The target is a putative Fis-like DNA-binding protein from Pseudomonadota, possibly just one domain of it.

Target sequence: MALKKQNSESQSKSKKSLSSHVKKAMKKYYQDLNSVEPNGVYDFVMGEVEPELLIATMRFAKNNQSKAAKYLGLNRATLRKKLLKYKIHSDL

Starting nanobody (VHH): QLQLVESGGGLVQAGGSLRLSCTASGSPGYMGWFRQGPGKEREFVAYIIVANGITYYADSVKGRFTISRDNAKNTLYLQMNSLKSEDTAVYYCAAIERLLGGSLVWGKGTRVTVSS

Predicted complex (target, then binder):
Amino acid sequence: MALKKQNSESQSKSKKSLSSHVKKAMKKYYQDLNSVEPNGVYDFVMGEVEPELLIATMRFAKNNQSKAAKYLGLNRATLRKKLLKYKIHSDL
Amino acid sequence: QLQLVESGGGLVQAGGSLRLSCTASGSPGYMGWFRQGPGKEREFVAYIIVANGITYYADSVKGRFTISRDNAKNTLYLQMNSLKSEDTAVYYCAAIERLLGGSLVWGKGTRVTVSS
């Protein structure tokens, strides 16, 4: 069977993927700008996603930063900087 | 419904300073300033991510302009120092509540004129 026959097969009629939501949001954002040149778009977008990933992983790791960094595939110093950047506290 | 009210525009001599304000009536996740000079397209000036305070500046204003926010008043500021004639523009506040499901909203603008 040709799985490529239905390009949105994983996103068809039942529910939308995370990537599909991001694609639609970015299309709308750039349309709303109406050709005005933006800046800082990377941090704008990642600010919607990355904190939730970090919070969920810290909760799973029972607030152990070493375990959370391991699960995320980040070194501990990198995780610590990101937690500080987003003001994520241990009991969140 | 997110609404924005700008103030603080006016006439100022080159080298002077001016502070713009923008008060939001909703819960913006991102707020910023754009400007449109005479005969030019609207361009980005600066913005702030509300949740973490991270700021971004256009190269043309770095070191001269400072964006900040008073969370208690839901008010965005643009402190403009060392103003140049090239800074003459209508300044627009812009905001968006969130990326997914939100819309970019514009204020009506406030005029800044820098005389030589």

The site is mostly helical, spanning target residues from H21 to P51 and K85 to K87, with a loop around S35–G40. Every structure and binding effect described here is a computational prediction, not a measurement.

Numbering runs sequentially along each chain rather than following an antibody scheme, and residues belong to the binder unless marked as the target's. Each mutant is made from and compared with the running best, initially the starting nanobody. Substitutions carry forward only where stated.

## Mutant 1

How do I54Q in CDR2 and I96Y and S103Y in CDR3 fare together?

Result: The mutant ranks lower and cannot be placed reliably. Originally, I54 and I96 rest against target K85 and F44, respectively, and S103 hydrogen-bonds to target K28. The tyrosines may crowd the interface, but no substitution is isolated.

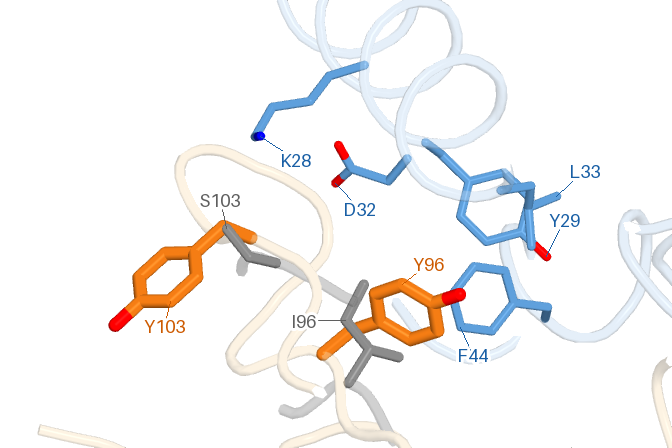
I96Y and S103Y near target K28 and F44, with old side chains gray, new ones orange and target residues blue. These views use one predicted model apiece and draw its polar contacts as dashes; the discussion ignores those that don't recur across predictions.

## Mutant 2

What does A51T do in CDR2?

Result: The ranking is essentially unchanged. Alanine only grazes target K87 and threonine finds no lasting partner, suggesting a peripheral position.

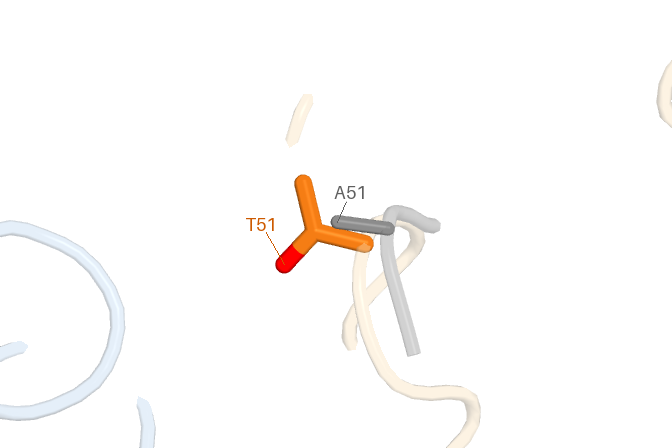
A51T, with no target residue close enough to draw.

## Mutant 3

How does L104H, late in CDR3, affect binding?

Result: It is expected to reduce affinity. L104 lies against target D32 and L33, its backbone hydrogen-bonding to the aspartate. Polar histidine may suit this packing less well, though its placement is uncertain.

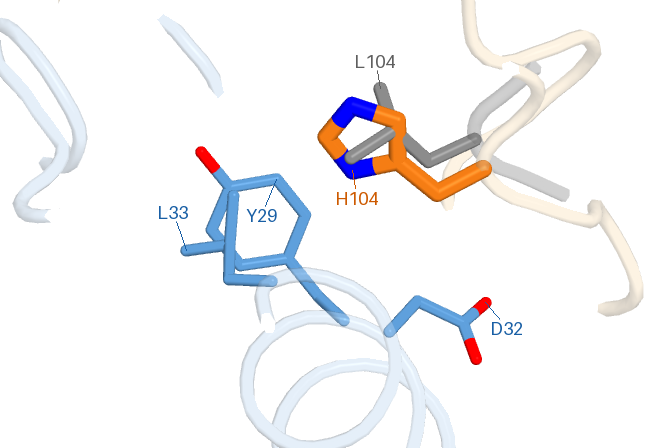
L104H beside target Y29, D32 and L33.

## Mutant 4

What follows from combining Y30W in CDR1 with Y56Q and S103N?

Result: The calculation shows no clear preference, although the binder shifts. Y30 hydrogen-bonds to target E48 and the target F44 backbone, whereas W30 bonds to target Y29 and touches target L33 and F44. Position 56 moves from target G40 and D43 to E37 and N39, and position 103 loses its bond to target K28. Gains and losses may cancel.

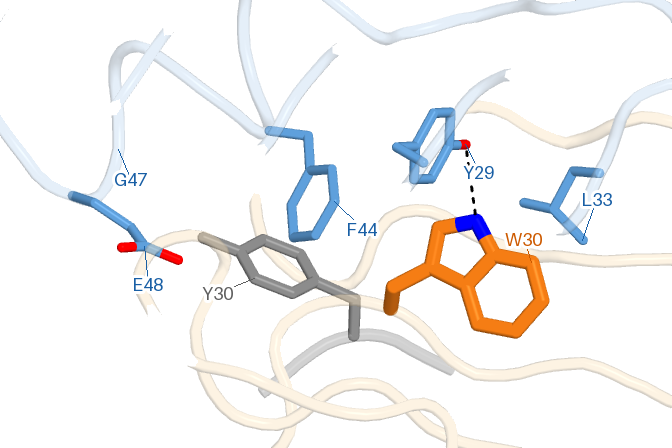
Y30W among target Y29, L33, F44 and E48.

## Mutant 5

What happens with I49L and I54F, both in CDR2?

Result: The modelled interaction gets stronger, making this the running best. Position 49 trades target D43 for G47, while F54 keeps the contact with target K85 and adds D43. The broad ring plausibly covers more surface, though either substitution could contribute.

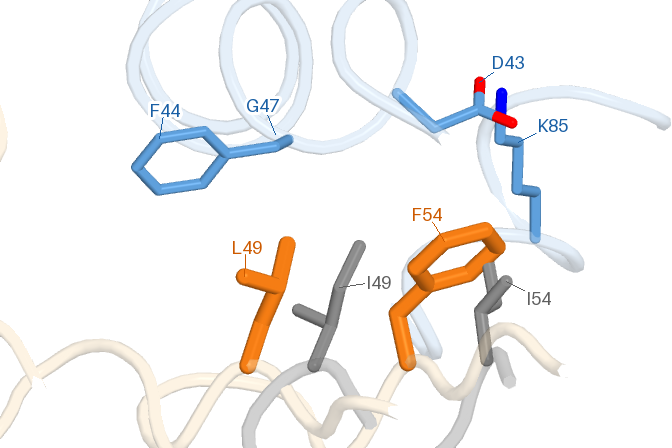
I49L and I54F near target D43, G47 and K85.

## Mutant 6

Do A51N, I96M and L99I change the ranking?

Result: Hardly at all. N51, like alanine, has no steady partner. Flexible M96 reaches target Y29 as well as F44, while branched I99 keeps target F44 but exchanges A25, M26 and V45 for E48. Packing seems redistributed without net benefit.

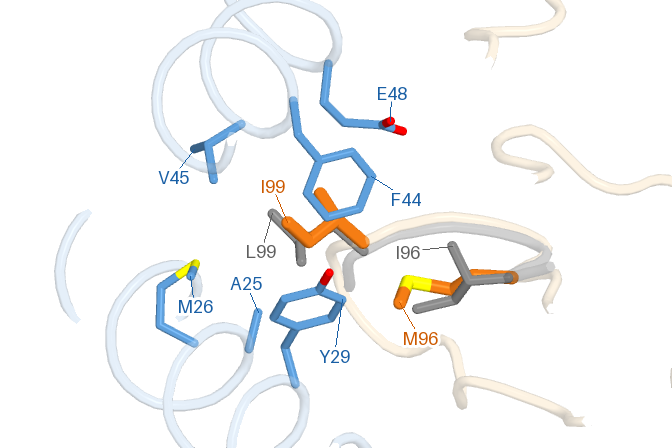
I96M and L99I around target A25, Y29, F44 and E48.

## Mutant 7

Where does a mutant carrying Y30F, L49Y and L100F stand?

Result: It is expected to be a weaker binder. The replaced residues touch target F44, G47 and H21, respectively. With no dependable model of the new complex, contacts cannot identify the cause.

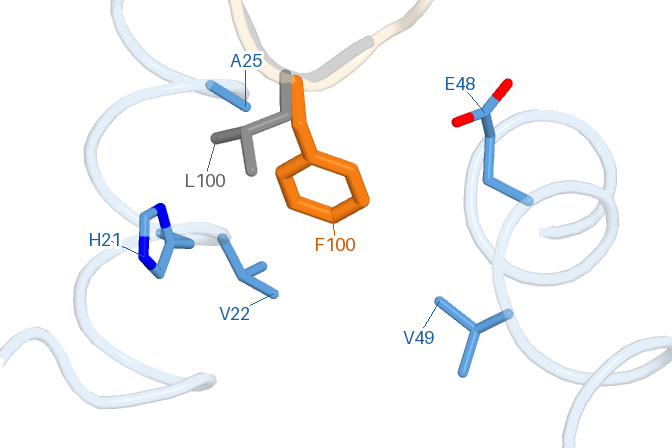
L100F near target H21, V22 and A25.

## Mutant 8

How does L100F fare alongside Y30R and N52H?

Result: This combination ranks higher and becomes the running best. R30 keeps tyrosine's contact with target F44, bonds to that residue's backbone and forms a salt bridge with target E48. Position 52 moves from target Y86 to P51, and F100 extends beyond target H21 to V22, A25 and E48. Charge pairing and broader packing may both help.

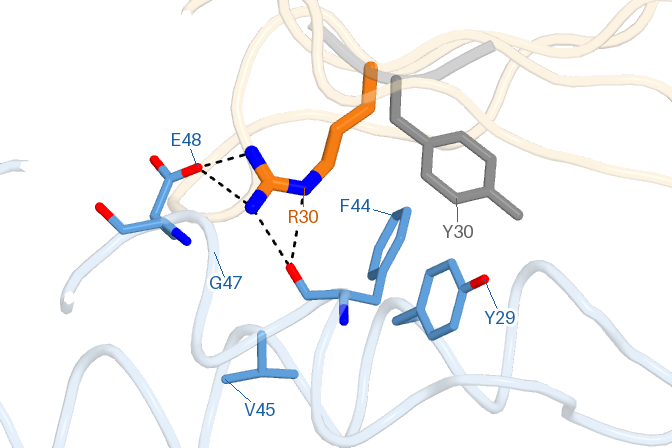
Y30R beside target F44 and E48.

## Mutant 9

What is the effect of R30N with Y47R and Y56D, which flank CDR2?

Result: The calculation strongly disfavors them and settles on no clear arrangement. They remove the arginine paired with target E48 and two tyrosines: Y47, bonded to the backbone of target G40 and F44, and Y56, bonded to target N39. Losing several anchors at once probably explains the drop.

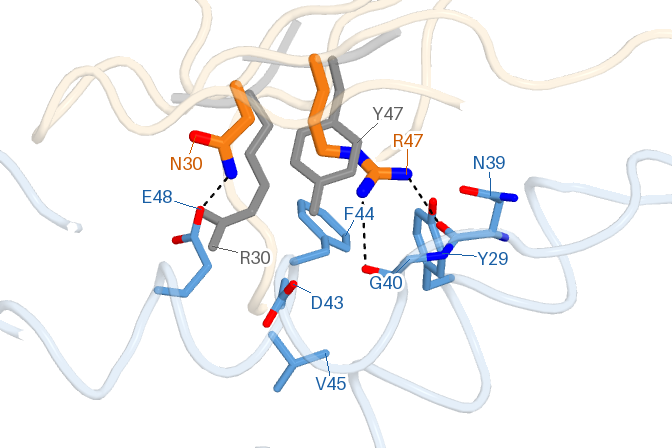
R30N and Y47R near target G40, F44 and E48.

## Mutant 10

What if F54I restores the original isoleucine?

Result: The modelled interaction gets much weaker, and the binder's position becomes uncertain. F54 spans target D43 and K85, which a smaller, branched side chain may be unable to do. This isolates phenylalanine's value in the running best.

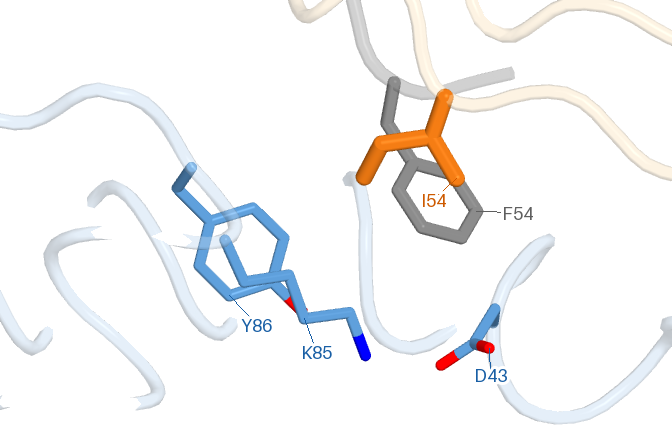
F54I beside target D43, K85 and Y86.

## Mutant 11

How do Y47N, F54L and S103N compare with the running best?

Result: They rank far lower. N47 bonds to the backbone of target N39 instead of G40 and F44, and L54 keeps target D43 but loses K85. N103 preserves the bond to target K28. R30 also loses its salt bridge, suggesting that the smaller side chains disturb the wider interface.

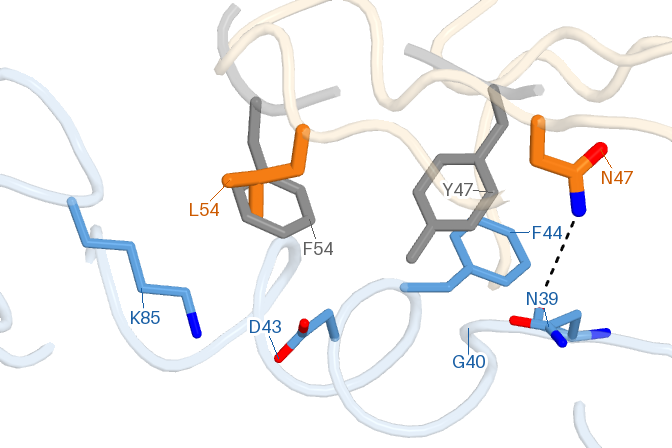
Y47N and F54L near target N39, G40, D43 and K85.

## Mutant 12

What does L99E do in the middle of CDR3?

Result: It is expected to reduce affinity sharply. L99 nestles among target A25, F44, V45 and E48. No trustworthy arrangement emerges, but glutamate would presumably bury a charge in a largely nonpolar patch, beside another acid.

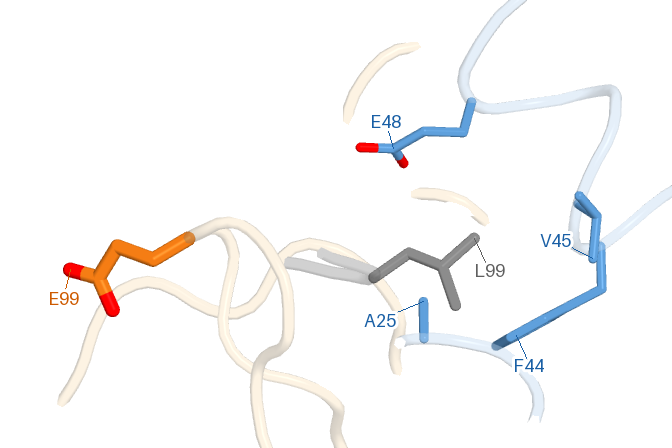
L99E laid onto the earlier design's pose, with target A25, F44, V45 and E48.

## Mutant 13

How does CDR1 respond to R30F?

Result: The mutant is disfavored by the calculation. Phenylalanine still touches target F44, but cannot supply arginine's hydrogen bond to that backbone or its salt bridge with target E48. Those polar contacts appear to add something beyond packing.

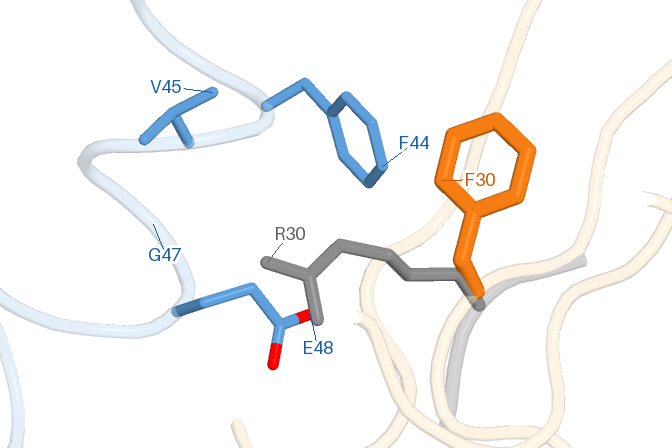
R30F next to target F44 and E48.

## Mutant 14

What comes of L49F, at the start of CDR2?

Result: It is expected to enhance affinity and joins the running best. Leucine touches target F44 and G47; phenylalanine adds target D43, probably filling the space better. Nearby, H52 gains a hydrogen bond to the backbone of target G47 and contact with target Y86.

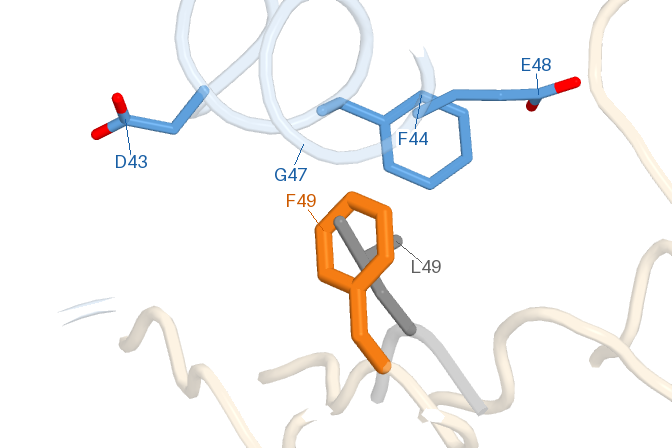
L49F against target D43, F44 and G47.

## Mutant 15

How do H52Y and Y56W fare as a pair?

Result: The mutant is expected to be a much weaker binder. H52 and Y56 hydrogen-bond to the target at the G47 backbone and N39, respectively. Larger rings may not fit that geometry, although the new complex is too uncertain to tell.

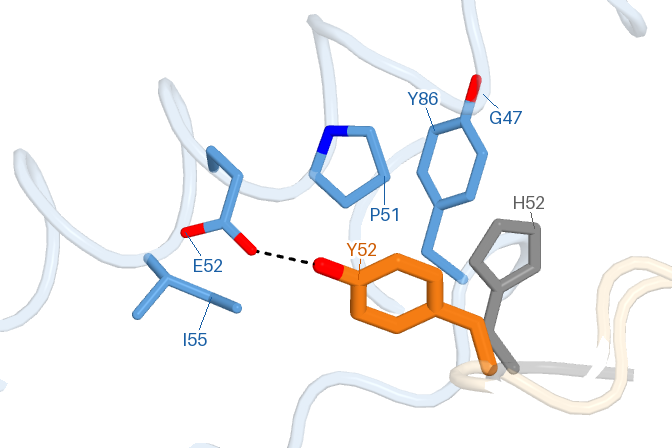
H52Y near target G47, P51 and Y86.

## Mutant 16

What happens when F49Y, F54N and L104Y are combined?

Result: The design ranks far lower, with no well-defined placement. It adds a hydroxyl where F49 meets target D43, F44 and G47, removes the ring against target K85, and adds bulk beside target D32. Any of these could be costly.

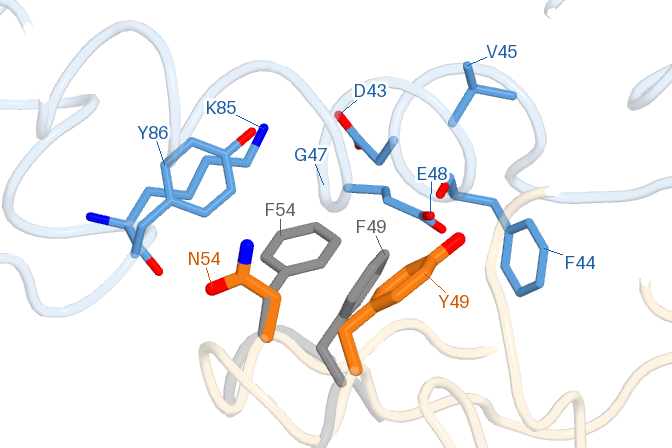
F49Y and F54N laid onto the earlier design's pose, with target D43, F44, G47 and K85.

## Mutant 17

What is the effect of R98S in CDR3?

Result: It is favored by the calculation and enters the running best. Arginine only brushes target E48, whereas serine hydrogen-bonds to it, and F49 now reaches the same residue. A short hydroxyl side chain apparently fits here better than a long, positive one.

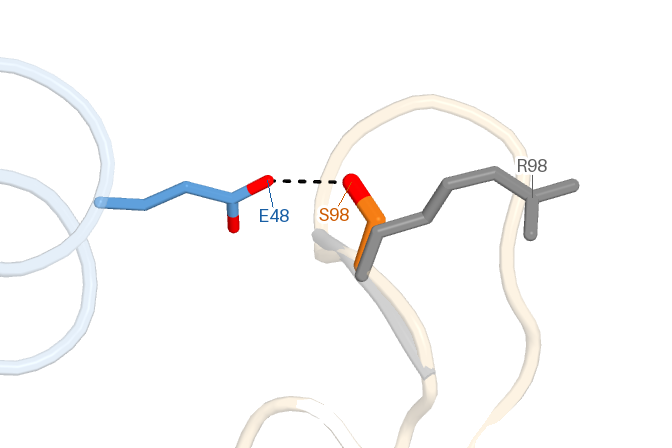
R98S beside target E48.

## Mutant 18

How does Y56V, at the edge of CDR2, fare?

Result: The modelled interaction gets weaker. Tyrosine covers target N39 and G40 and hydrogen-bonds to the former, while valine scarcely reaches target G40 and D43. It likely lacks both the length and the polar group this spot suits.

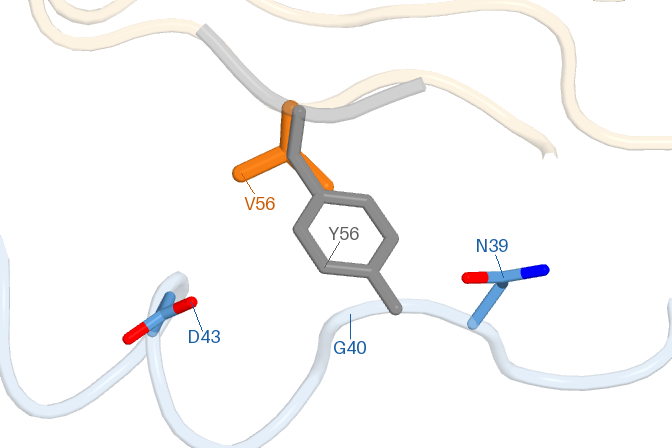
Y56V near target N39, G40 and D43.

## The overall best

Mutant 17 ranks far above the starting nanobody and has a confidently predicted interface. It carries Y30R, I49F, N52H, I54F, R98S and L100F.

Final sequence: QLQLVESGGGLVQAGGSLRLSCTASGSPGRMGWFRQGPGKEREFVAYIFVAHGFTYYADSVKGRFTISRDNAKNTLYLQMNSLKSEDTAVYYCAAIESLFGGSLVWGKGTRVTVSS

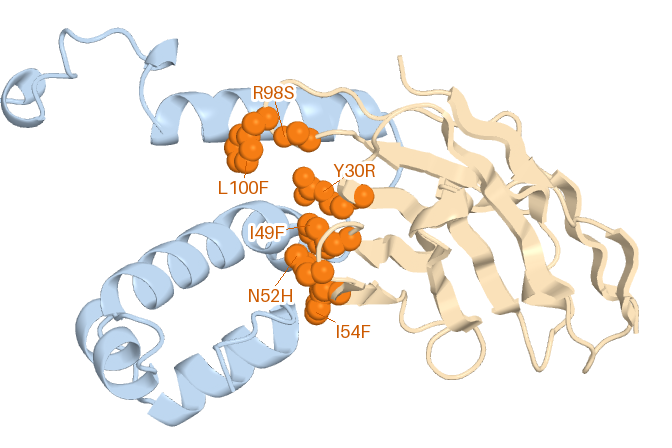
The final complex, with the target pale blue, the binder pale orange and side chains that differ from the start as orange spheres.

The predictions favor phenylalanine at binder positions 49 and 54, covering the target's D43–E48 helical stretch and K85. Around target E48, they prefer arginine at 30 for a salt bridge and small, polar serine at 98 for a hydrogen bond. Position 99 suits a nonpolar side chain against target F44, while tyrosines at 47 and 56 combine packing with hydrogen bonds around target N39 and G40. H52, F100 and L104 extend the interface, though the individual contributions of Y47, H52 and F100 are not isolated.

The calculations argue against an acid at 99, phenylalanine at 30, histidine at 104, and shrinking the aromatic side chains at 54 or 56.